Researcher: The site on this putative HNH endonuclease mixes hydrophobic side chains with lysines, so a nanobody has to cover greasy surface without burying charges that lack a partner.

The target sequence is: MKKHTKIYMQHFDYCLDDVILCEYCNAVAVDIHHIEPRGMGGSKTKDFIANLVALCRSCHIKAEQNKEFNKKVKEIHLKNI

The starting nanobody, numbered sequentially rather than by an antibody scheme, is: QVQLVETGGGLVQAGGSLRLSCAASGNISSVDGMGWFRQAPGKQRELVAAIYRKGSTEYADSVKGRFTISRDNTKGSVYLQMNSLKPEDTAVYYCAALIVYPDDDDSDYWGRGTQVTVSS

Structure prediction before any mutation:
Amino acid sequence: MKKHTKIYMQHFDYCLDDVILCEYCNAVAVDIHHIEPRGMGGSKTKDFIANLVALCRSCHIKAEQNKEFNKKVKEIHLKNI
Amino acid sequence: QVQLVETGGGLVQAGGSLRLSCAASGNISSVDGMGWFRQAPGKQRELVAAIYRKGSTEYADSVKGRFTISRDNTKGSVYLQMNSLKPEDTAVYYCAALIVYPDDDDSDYWGRGTQVTVSS
């Protein structure tokens, strides 16, 4: 299991067998998205919970391609952690 | 806009302690969490500790058990208690706000930094 997936699952108390849900639309998540792909302010640290959000495939693609959608995802996520 | 001011840095002997403070001002109702990052000379900035809206905390492996982040909700201040300091902890320490800016880049999330120097 990838480091960032472990961080995410531990924060939200997911068990190994649990289905992880997209934080935006509540469909099954397929990816843990890095909200800031280069880290916050260019820091080397990318894998911390404030930067990691579970998304379904369609929301993940939108977040990568659309800055306003990515900001919306960040807003939702920061209130959940 | 949020402004962050760090205090409490200085020179300390190895094994000693320091307490950093970060005061937030401005539109602080939009801040969902606070963190401490550090940057040693010639190195990239790295996360040290964060505290989130619901009160959970996160630490870099290199500081677990030695550093403690805390928050005073009445003052909107965040603290980093640094114990058992090592020369490797020497860096500029920056306070950061976890906030979404609609039109600004991420460079506005940071304070000016405070120098921590740990002598052997």

Modeller: Every structure and binding outcome here is a computational prediction, not an observation. Each candidate is built on the running best and compared with it.

Researcher: What happens with Y52M in CDR2 and Y101W in CDR3?

Modeller: The candidate ranks far lower, with no reliable placement on the target. Binder Tyr52 originally lies against target Ile49, Ala50 and Ile81, while binder Tyr101 hydrogen-bonds to target Lys71 through its backbone. Flexible methionine may replace a flat ring poorly, or tryptophan may be too bulky, but the effects cannot be separated.

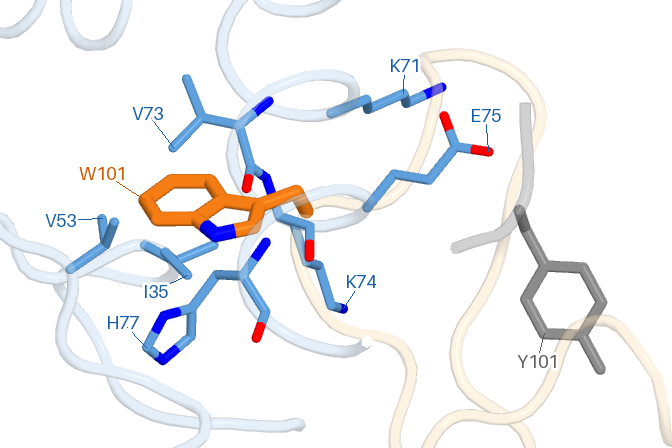
Y101W is overlaid on the earlier pose near target Lys71, Lys74 and His77, with the old side chain gray, the new one orange and target residues blue. Each close-up shows one of several predicted models, with close polar atoms joined by dashes; the text counts only contacts that most of the models share.

Researcher: How about E58M in CDR2, with D103S, D106E and Y109R in CDR3?

Modeller: That comes out far behind in the prediction, and its pose is uncertain. Of these binder residues, only Glu58 has substantial contacts, resting on target Phe48 and Ile49 and hydrogen-bonding to the Ile49 backbone. Methionine lacks the carboxylate for that bond, which may contribute.

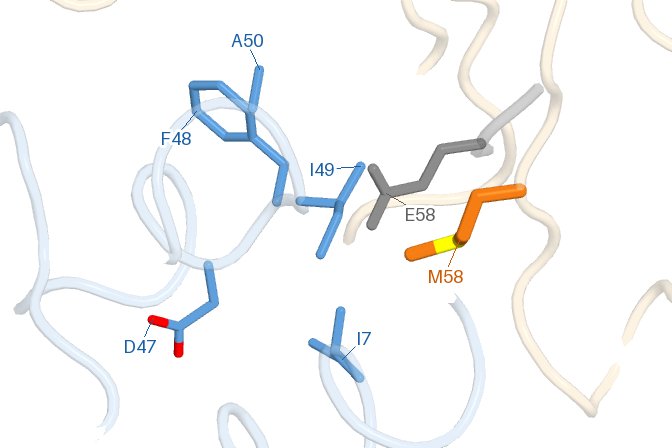
E58M is shown with target Phe48, Ile49 and Ala50.

Researcher: And I99K with D103T, both in CDR3?

Modeller: It is a poorer predicted binder. Before and after, binder position 99 only grazes target Leu78, and position 103 grazes target Lys71. The new lysine also approaches target Lys74, and binder Val100 loses its contact with target Lys71. Added positive charge beside these lysines may unsettle the loop.

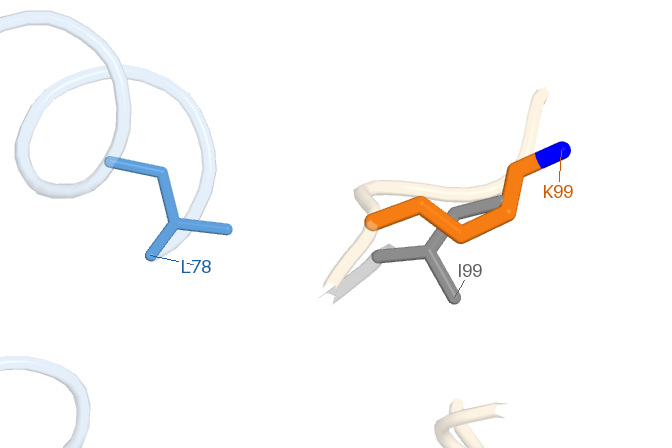
I99K is shown beside target Leu78.

Researcher: What of D32A in CDR1, with L98A, I99Q and Y109F in CDR3?

Modeller: This ranks far lower, and no dependable complex emerges. In the running best, binder Asp32 touches target Leu78 and forms a salt bridge with target Lys79, while binder Leu98 meets target Met40 and Leu78. The alanines remove both charge and hydrophobic bulk, a plausible cost, though the other changes may share the blame.

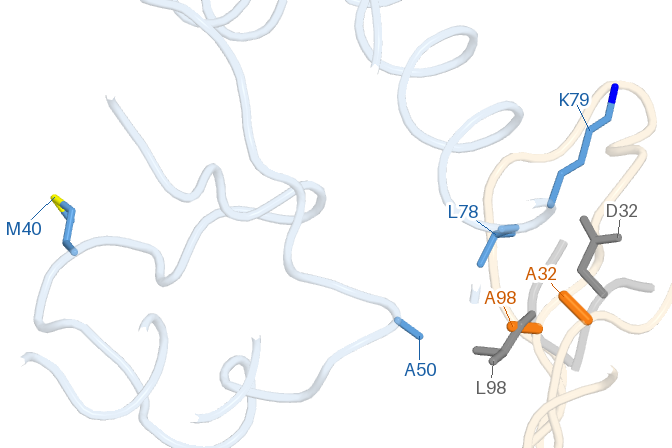
D32A and L98A are shown with target Met40, Ala50, Leu78 and Lys79.

Researcher: What does D32E do alone?

Modeller: It comes out behind in the prediction. Glutamate keeps the salt bridge to target Lys79 and the contact with Leu78, but no longer nestles against that lysine. Binder Lys54 also moves its hydrogen bond from the backbone of target Asn80 to that of Lys79. Since the charge is unchanged, the extra length probably fits less well.

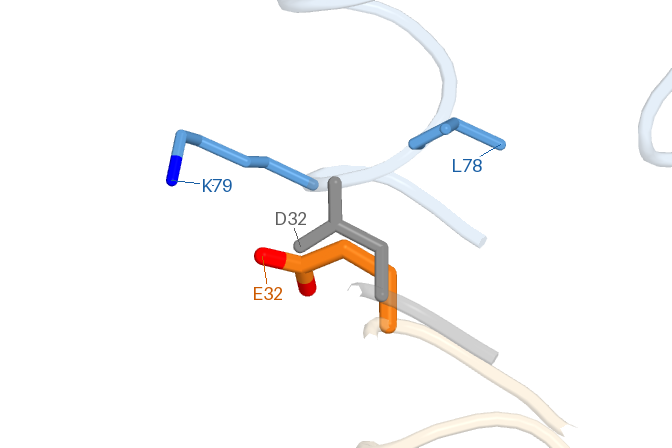
D32E is shown beside target Leu78 and Lys79.

Researcher: Suppose D32S and E58L are combined with A96F and V100T in CDR3?

Modeller: The result is a far poorer predicted binder, without a trustworthy pose. Serine cannot keep the salt bridge to target Lys79, nor leucine the hydrogen bond to target Ile49. Threonine adds polarity where binder Val100 lies along target Lys71, Lys74 and Glu75, and phenylalanine adds bulk where binder Ala96 just reaches target Met40. Any of these could matter.

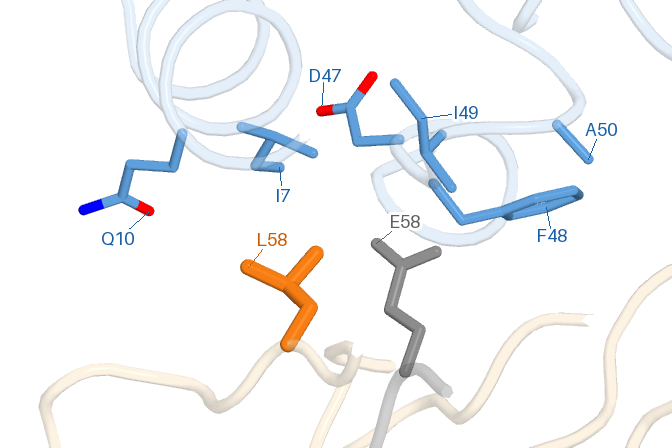
E58L is shown with target Phe48, Ile49 and Ala50.

Researcher: What about Y109W, at the end of CDR3?

Modeller: It ranks about level, so the starting design remains the running best. Binder Tyr109 has no persistent contact, whereas the larger tryptophan reaches target Met40. Meanwhile binder Leu98 loses target Leu78, so gain and loss may cancel.

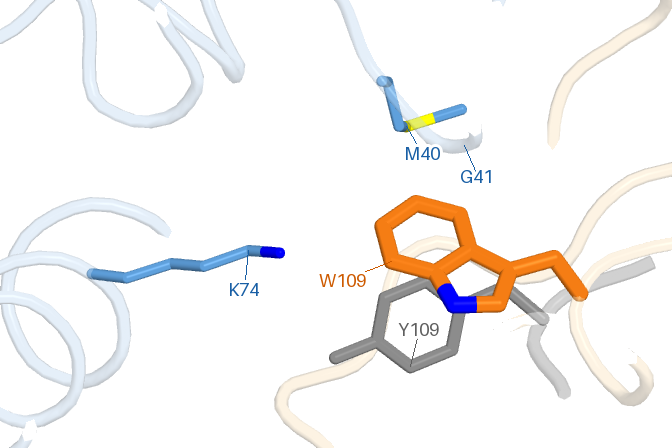
Y109W is shown with target Met40, Gly41 and Lys74.

Researcher: And I99V in CDR3?

Modeller: This comes out ahead in the prediction and is carried forward. Valine, like isoleucine, only brushes target Leu78, so the contacts do not explain the gain. A smaller branched side chain might suit the loop's shape.

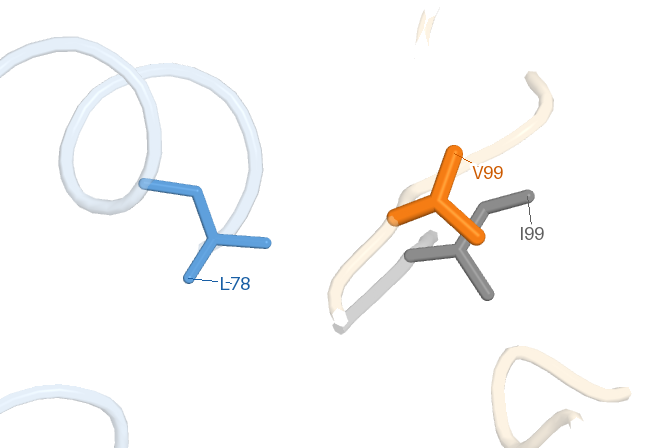
I99V is shown beside target Leu78.

Researcher: How do K54H and S56E in CDR2 fare with A96L and P102A in CDR3?

Modeller: Together they rank far lower, and the nanobody cannot be placed with confidence. Beforehand, binder Lys54 lies against target Asn80 and Ile81 and bonds to the Asn80 backbone, which histidine may not reach. Binder Ser56 skims target His11 and Ile81, where a negative charge may be unwelcome. Leucine adds bulk near target Met40, and replacing binder Pro102 could loosen a backbone that bonds to target Lys71. No single cause is isolated.

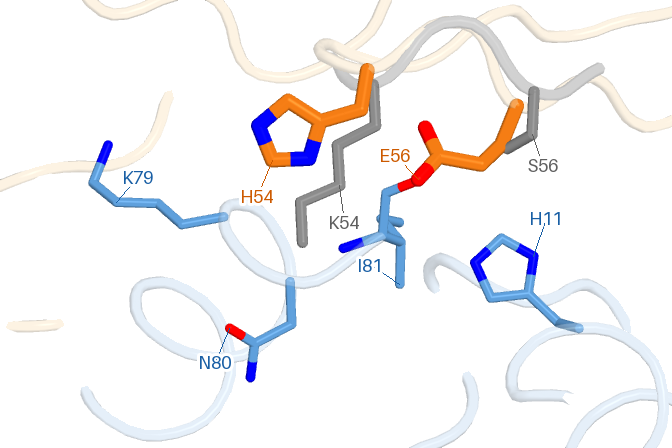
K54H and S56E are overlaid on the earlier pose near target His11, Asn80 and Ile81.

Researcher: What about S56K in CDR2 with L98F in CDR3?

Modeller: The pair gives a better predicted binder, which becomes the running best. Unlike serine, binder Lys56 rests on target His11, hydrogen-bonds to its backbone and forms a salt bridge with target Asp13. Binder Phe98 keeps leucine's contacts with target Met40 and Leu78 and extends to Phe48 and Ala50. Both the charge pairing and the fuller hydrophobic cover look useful, but neither can take sole credit.

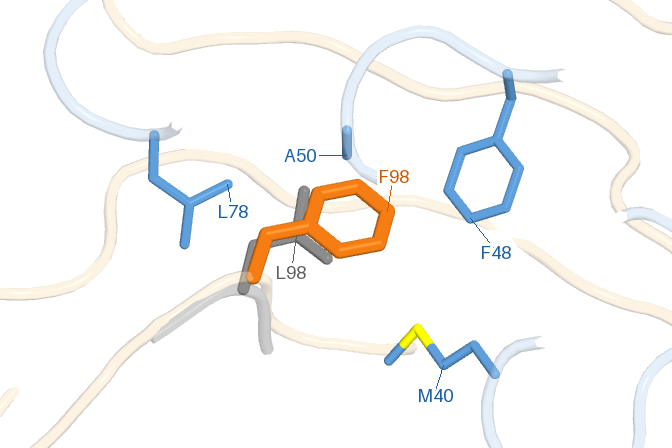
L98F is shown among target Met40, Phe48, Ala50 and Leu78.

Researcher: What follows from V100Q and Y101Q in CDR3?

Modeller: The candidate falls far behind in the prediction, and the pose shifts. Binder position 100 leaves target Lys71, Lys74 and Glu75 for Lys79, while position 101 trades a faint touch on target Lys71 for one on Glu75. Binder Asp32 loses its salt bridge, and binder Asp108 pairs with target Lys74 but also nears the like-charged Glu36. Polar glutamine may sit against this helix less well than compact valine.

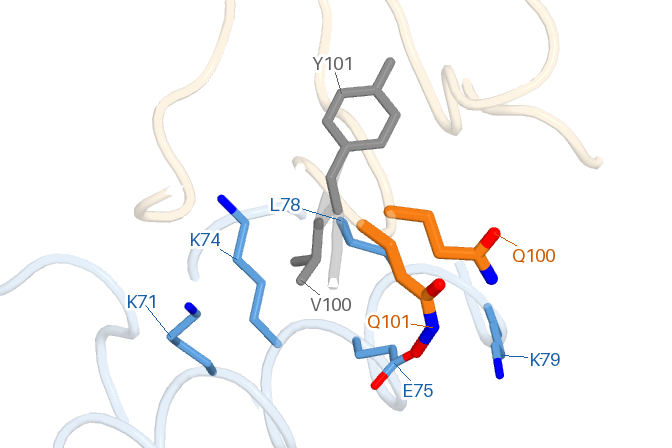
V100Q and Y101Q are shown with target Lys71, Lys74, Glu75 and Lys79.

Researcher: And Y52K in CDR2 with D108A in CDR3?

Modeller: That ranks far lower, with no credible pose. Lysine brings a charge to where binder Tyr52 covers the nonpolar target residues Ile49, Ala50 and Ile81. Alanine removes the carboxylate of binder Asp108, which lies against target Met40 and bonds to the backbone of target Gly41. Either change could be costly.

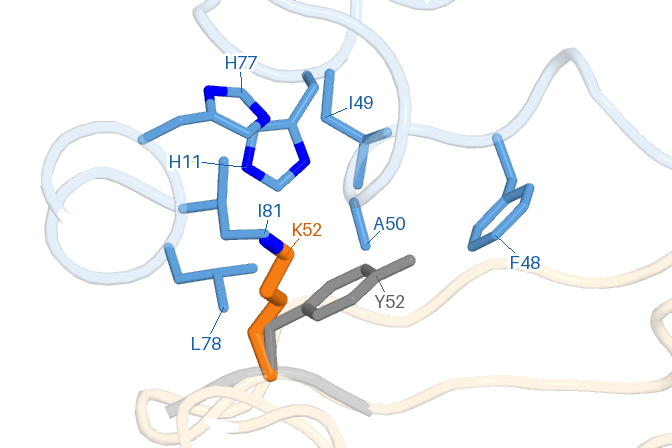
Y52K is overlaid on the earlier pose near target Ile49, Ala50 and Ile81.

Researcher: What happens with D32Y in CDR1, plus D104G, D105S and D106P in CDR3?

Modeller: It ranks higher, and all four changes are kept. Binder Tyr32 gives up aspartate's salt bridge but lies against both target Leu78 and Lys79. Binder Gly104 loses a backbone hydrogen bond to target Lys71 and only grazes Glu75, while position 105 still has no lasting contact. Binder Pro106 exchanges a salt bridge with target Lys67 for close contact with Lys71 and Lys74.

The pose shifts too: in the binder's framework, Phe37 leaves target Met40 and Ser43, while Gln44 and Glu46 meet target Thr45. A ring along a lysine's hydrocarbon stem and a reshaped loop may outweigh the lost salt bridges, though the individual contributions are unknown.

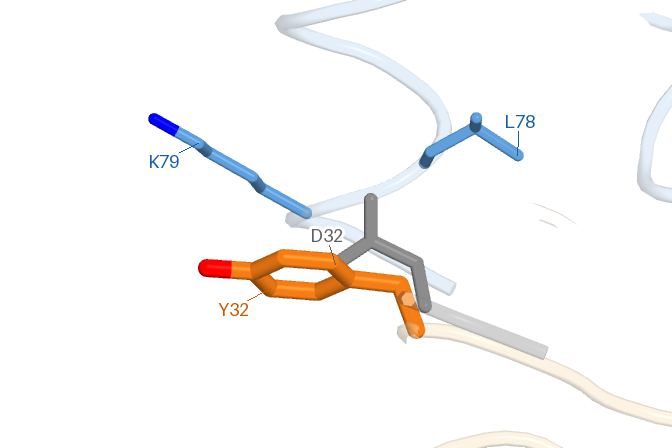
D32Y is shown beside target Leu78 and Lys79.

Researcher: How about Y52L in CDR2 with G104N in CDR3?

Modeller: This is a far poorer predicted binder, and its placement is unresolved. Binder Tyr52 by now covers target His11 as well as Ile49, Ala50 and Ile81, and leucine, though hydrophobic, may be too small to do so. Binder Gly104 hardly meets the target, but asparagine could restrict the loop's backbone.

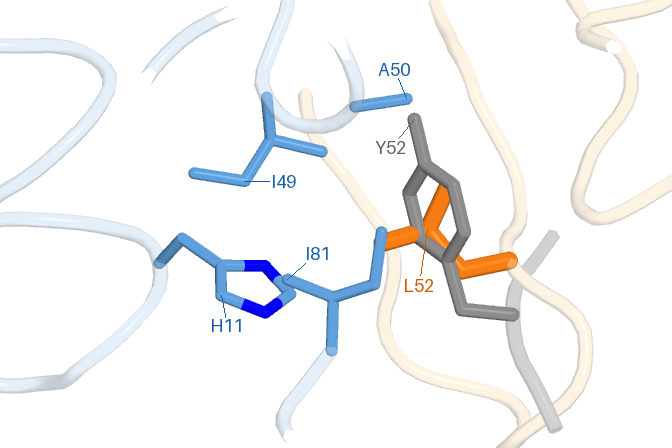
Y52L is shown with target His11, Ile49, Ala50 and Ile81.

Researcher: What does V31I in CDR1 do?

Modeller: The ranking hardly moves, and the change is not kept. Neither side chain makes steady contact with the target, so the added carbon presumably has nothing to cover.

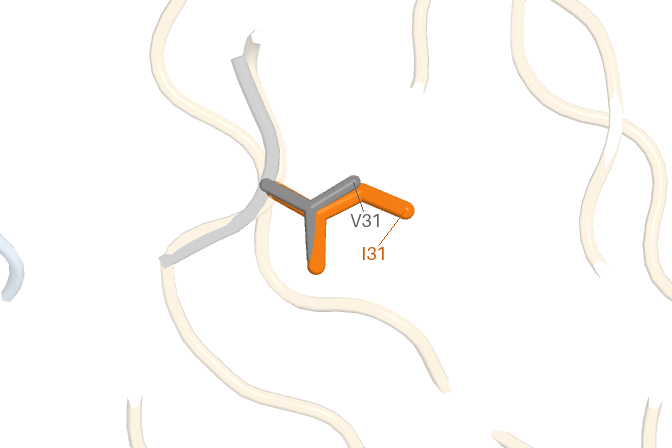
V31I is shown, with no target residue close enough to draw.

Researcher: And Y101Q alone in CDR3?

Modeller: It comes out about even in the prediction and is also left out. In this pose, neither tyrosine nor glutamine engages the target. That points toward V100Q as the trouble in the earlier pair, although the sequence and pose have since changed.

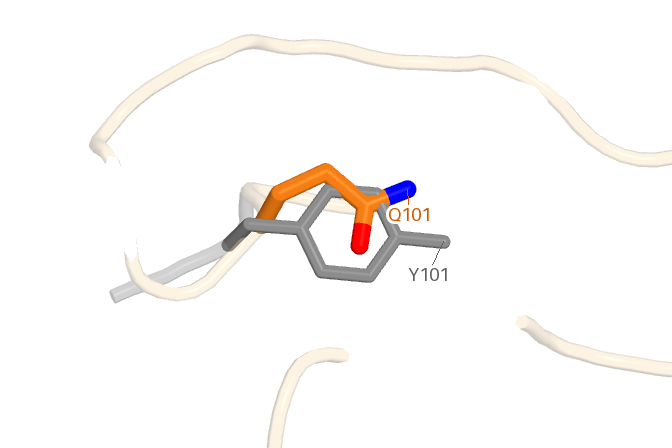
Y101Q is shown, with no target residue within drawing range.

Researcher: What if V31I and Y101Q come together?

Modeller: They rank about the same as the running best, which stays. Both positions remain out of steady contact, consistent with each change alone.

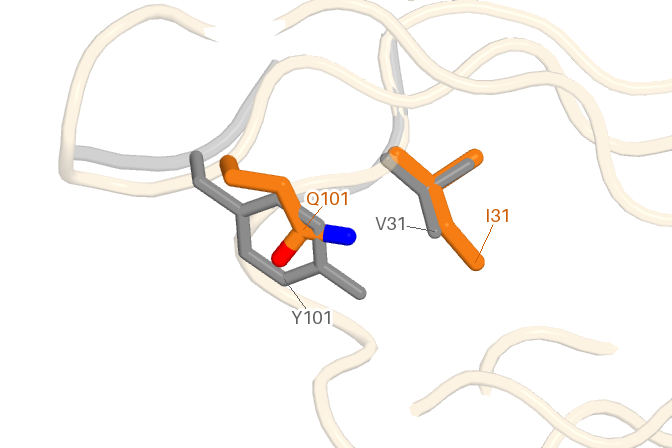
V31I and Y101Q are shown, with no target residue near enough to include.

Researcher: How does P106L fare with D108K, both in CDR3?

Modeller: The candidate comes out far behind in the prediction and has no reliable pose, so neither change is kept. In the running best, binder Pro106 rests against target Lys71 and Lys74, and binder Asp108 forms a salt bridge with that same Lys74. Lysine at position 108 could turn this attraction into repulsion, while leucine gives up proline's constraint on the backbone. Either or both may account for the drop.

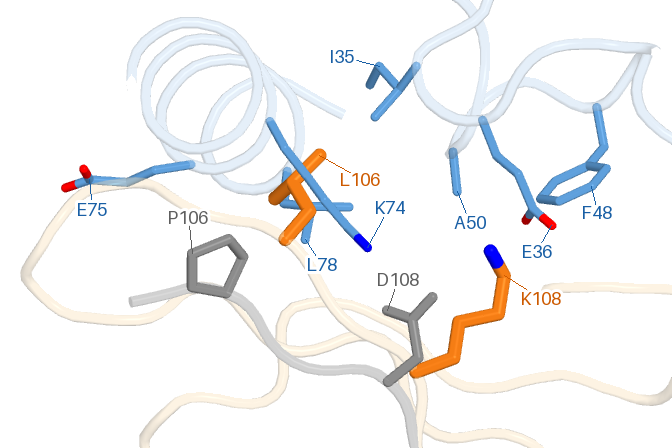
P106L and D108K are overlaid on the earlier pose near target Glu36, Lys74, Glu75 and Leu78.

Researcher: Which design is best overall?

Modeller: The one carrying D32Y, S56K, L98F, I99V, D104G, D105S and D106P. It ranks far above the start, and its interface is predicted with confidence.

Its sequence is: QVQLVETGGGLVQAGGSLRLSCAASGNISSVYGMGWFRQAPGKQRELVAAIYRKGKTEYADSVKGRFTISRDNTKGSVYLQMNSLKPEDTAVYYCAAFVVYPDGSPSDYWGRGTQVTVSS

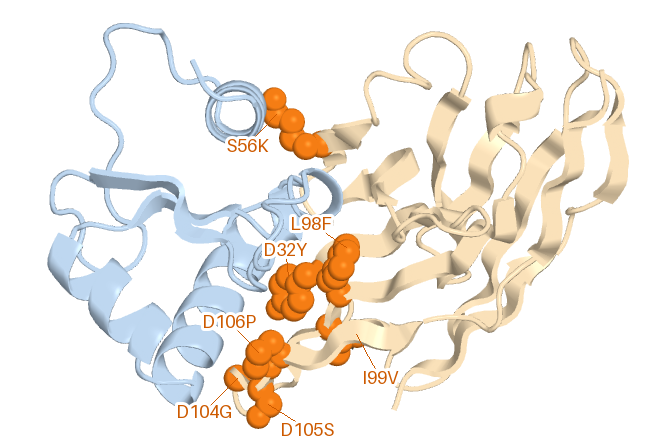
The whole final complex is shown with the target pale blue, the binder pale orange and the side chains that differ from the start as orange spheres.

Researcher: So what does this target want from a binder?

Modeller: The predictions favor aromatic cover for its hydrophobic surface: binder Tyr52 over target His11, Ile49, Ala50 and Ile81, binder Phe98 over target Phe48, Ala50 and Leu78, and binder Tyr32 against target Leu78 and Lys79. In CDR3 they favor compact nonpolar residues, with Val100 and Pro106 along the target's lysine-rich helix and valine at position 99.

Around that core, the favored design places polar groups where they have partners. Binder Lys56 pairs with target Asp13, binder Asp108 with target Lys74, and binder Glu58 with the backbone of target Ile49. Binder Lys54 rests on the target's C-terminal residues, while the framework brings Phe37 and Leu47 against target Phe48 and bonds Gln44 to target Ser43 and Thr45.

The predictions disfavor candidates that remove the ring at binder position 52, strip the acid from 58 or 108, make 100 polar or put lysine at 99, though each warning rests on combined changes. They are indifferent to V31I and Y101Q in the final pose. Nor do they call for an acid opposite every target lysine, since the best design sheds several aspartates and lays uncharged side chains against some of those lysines instead.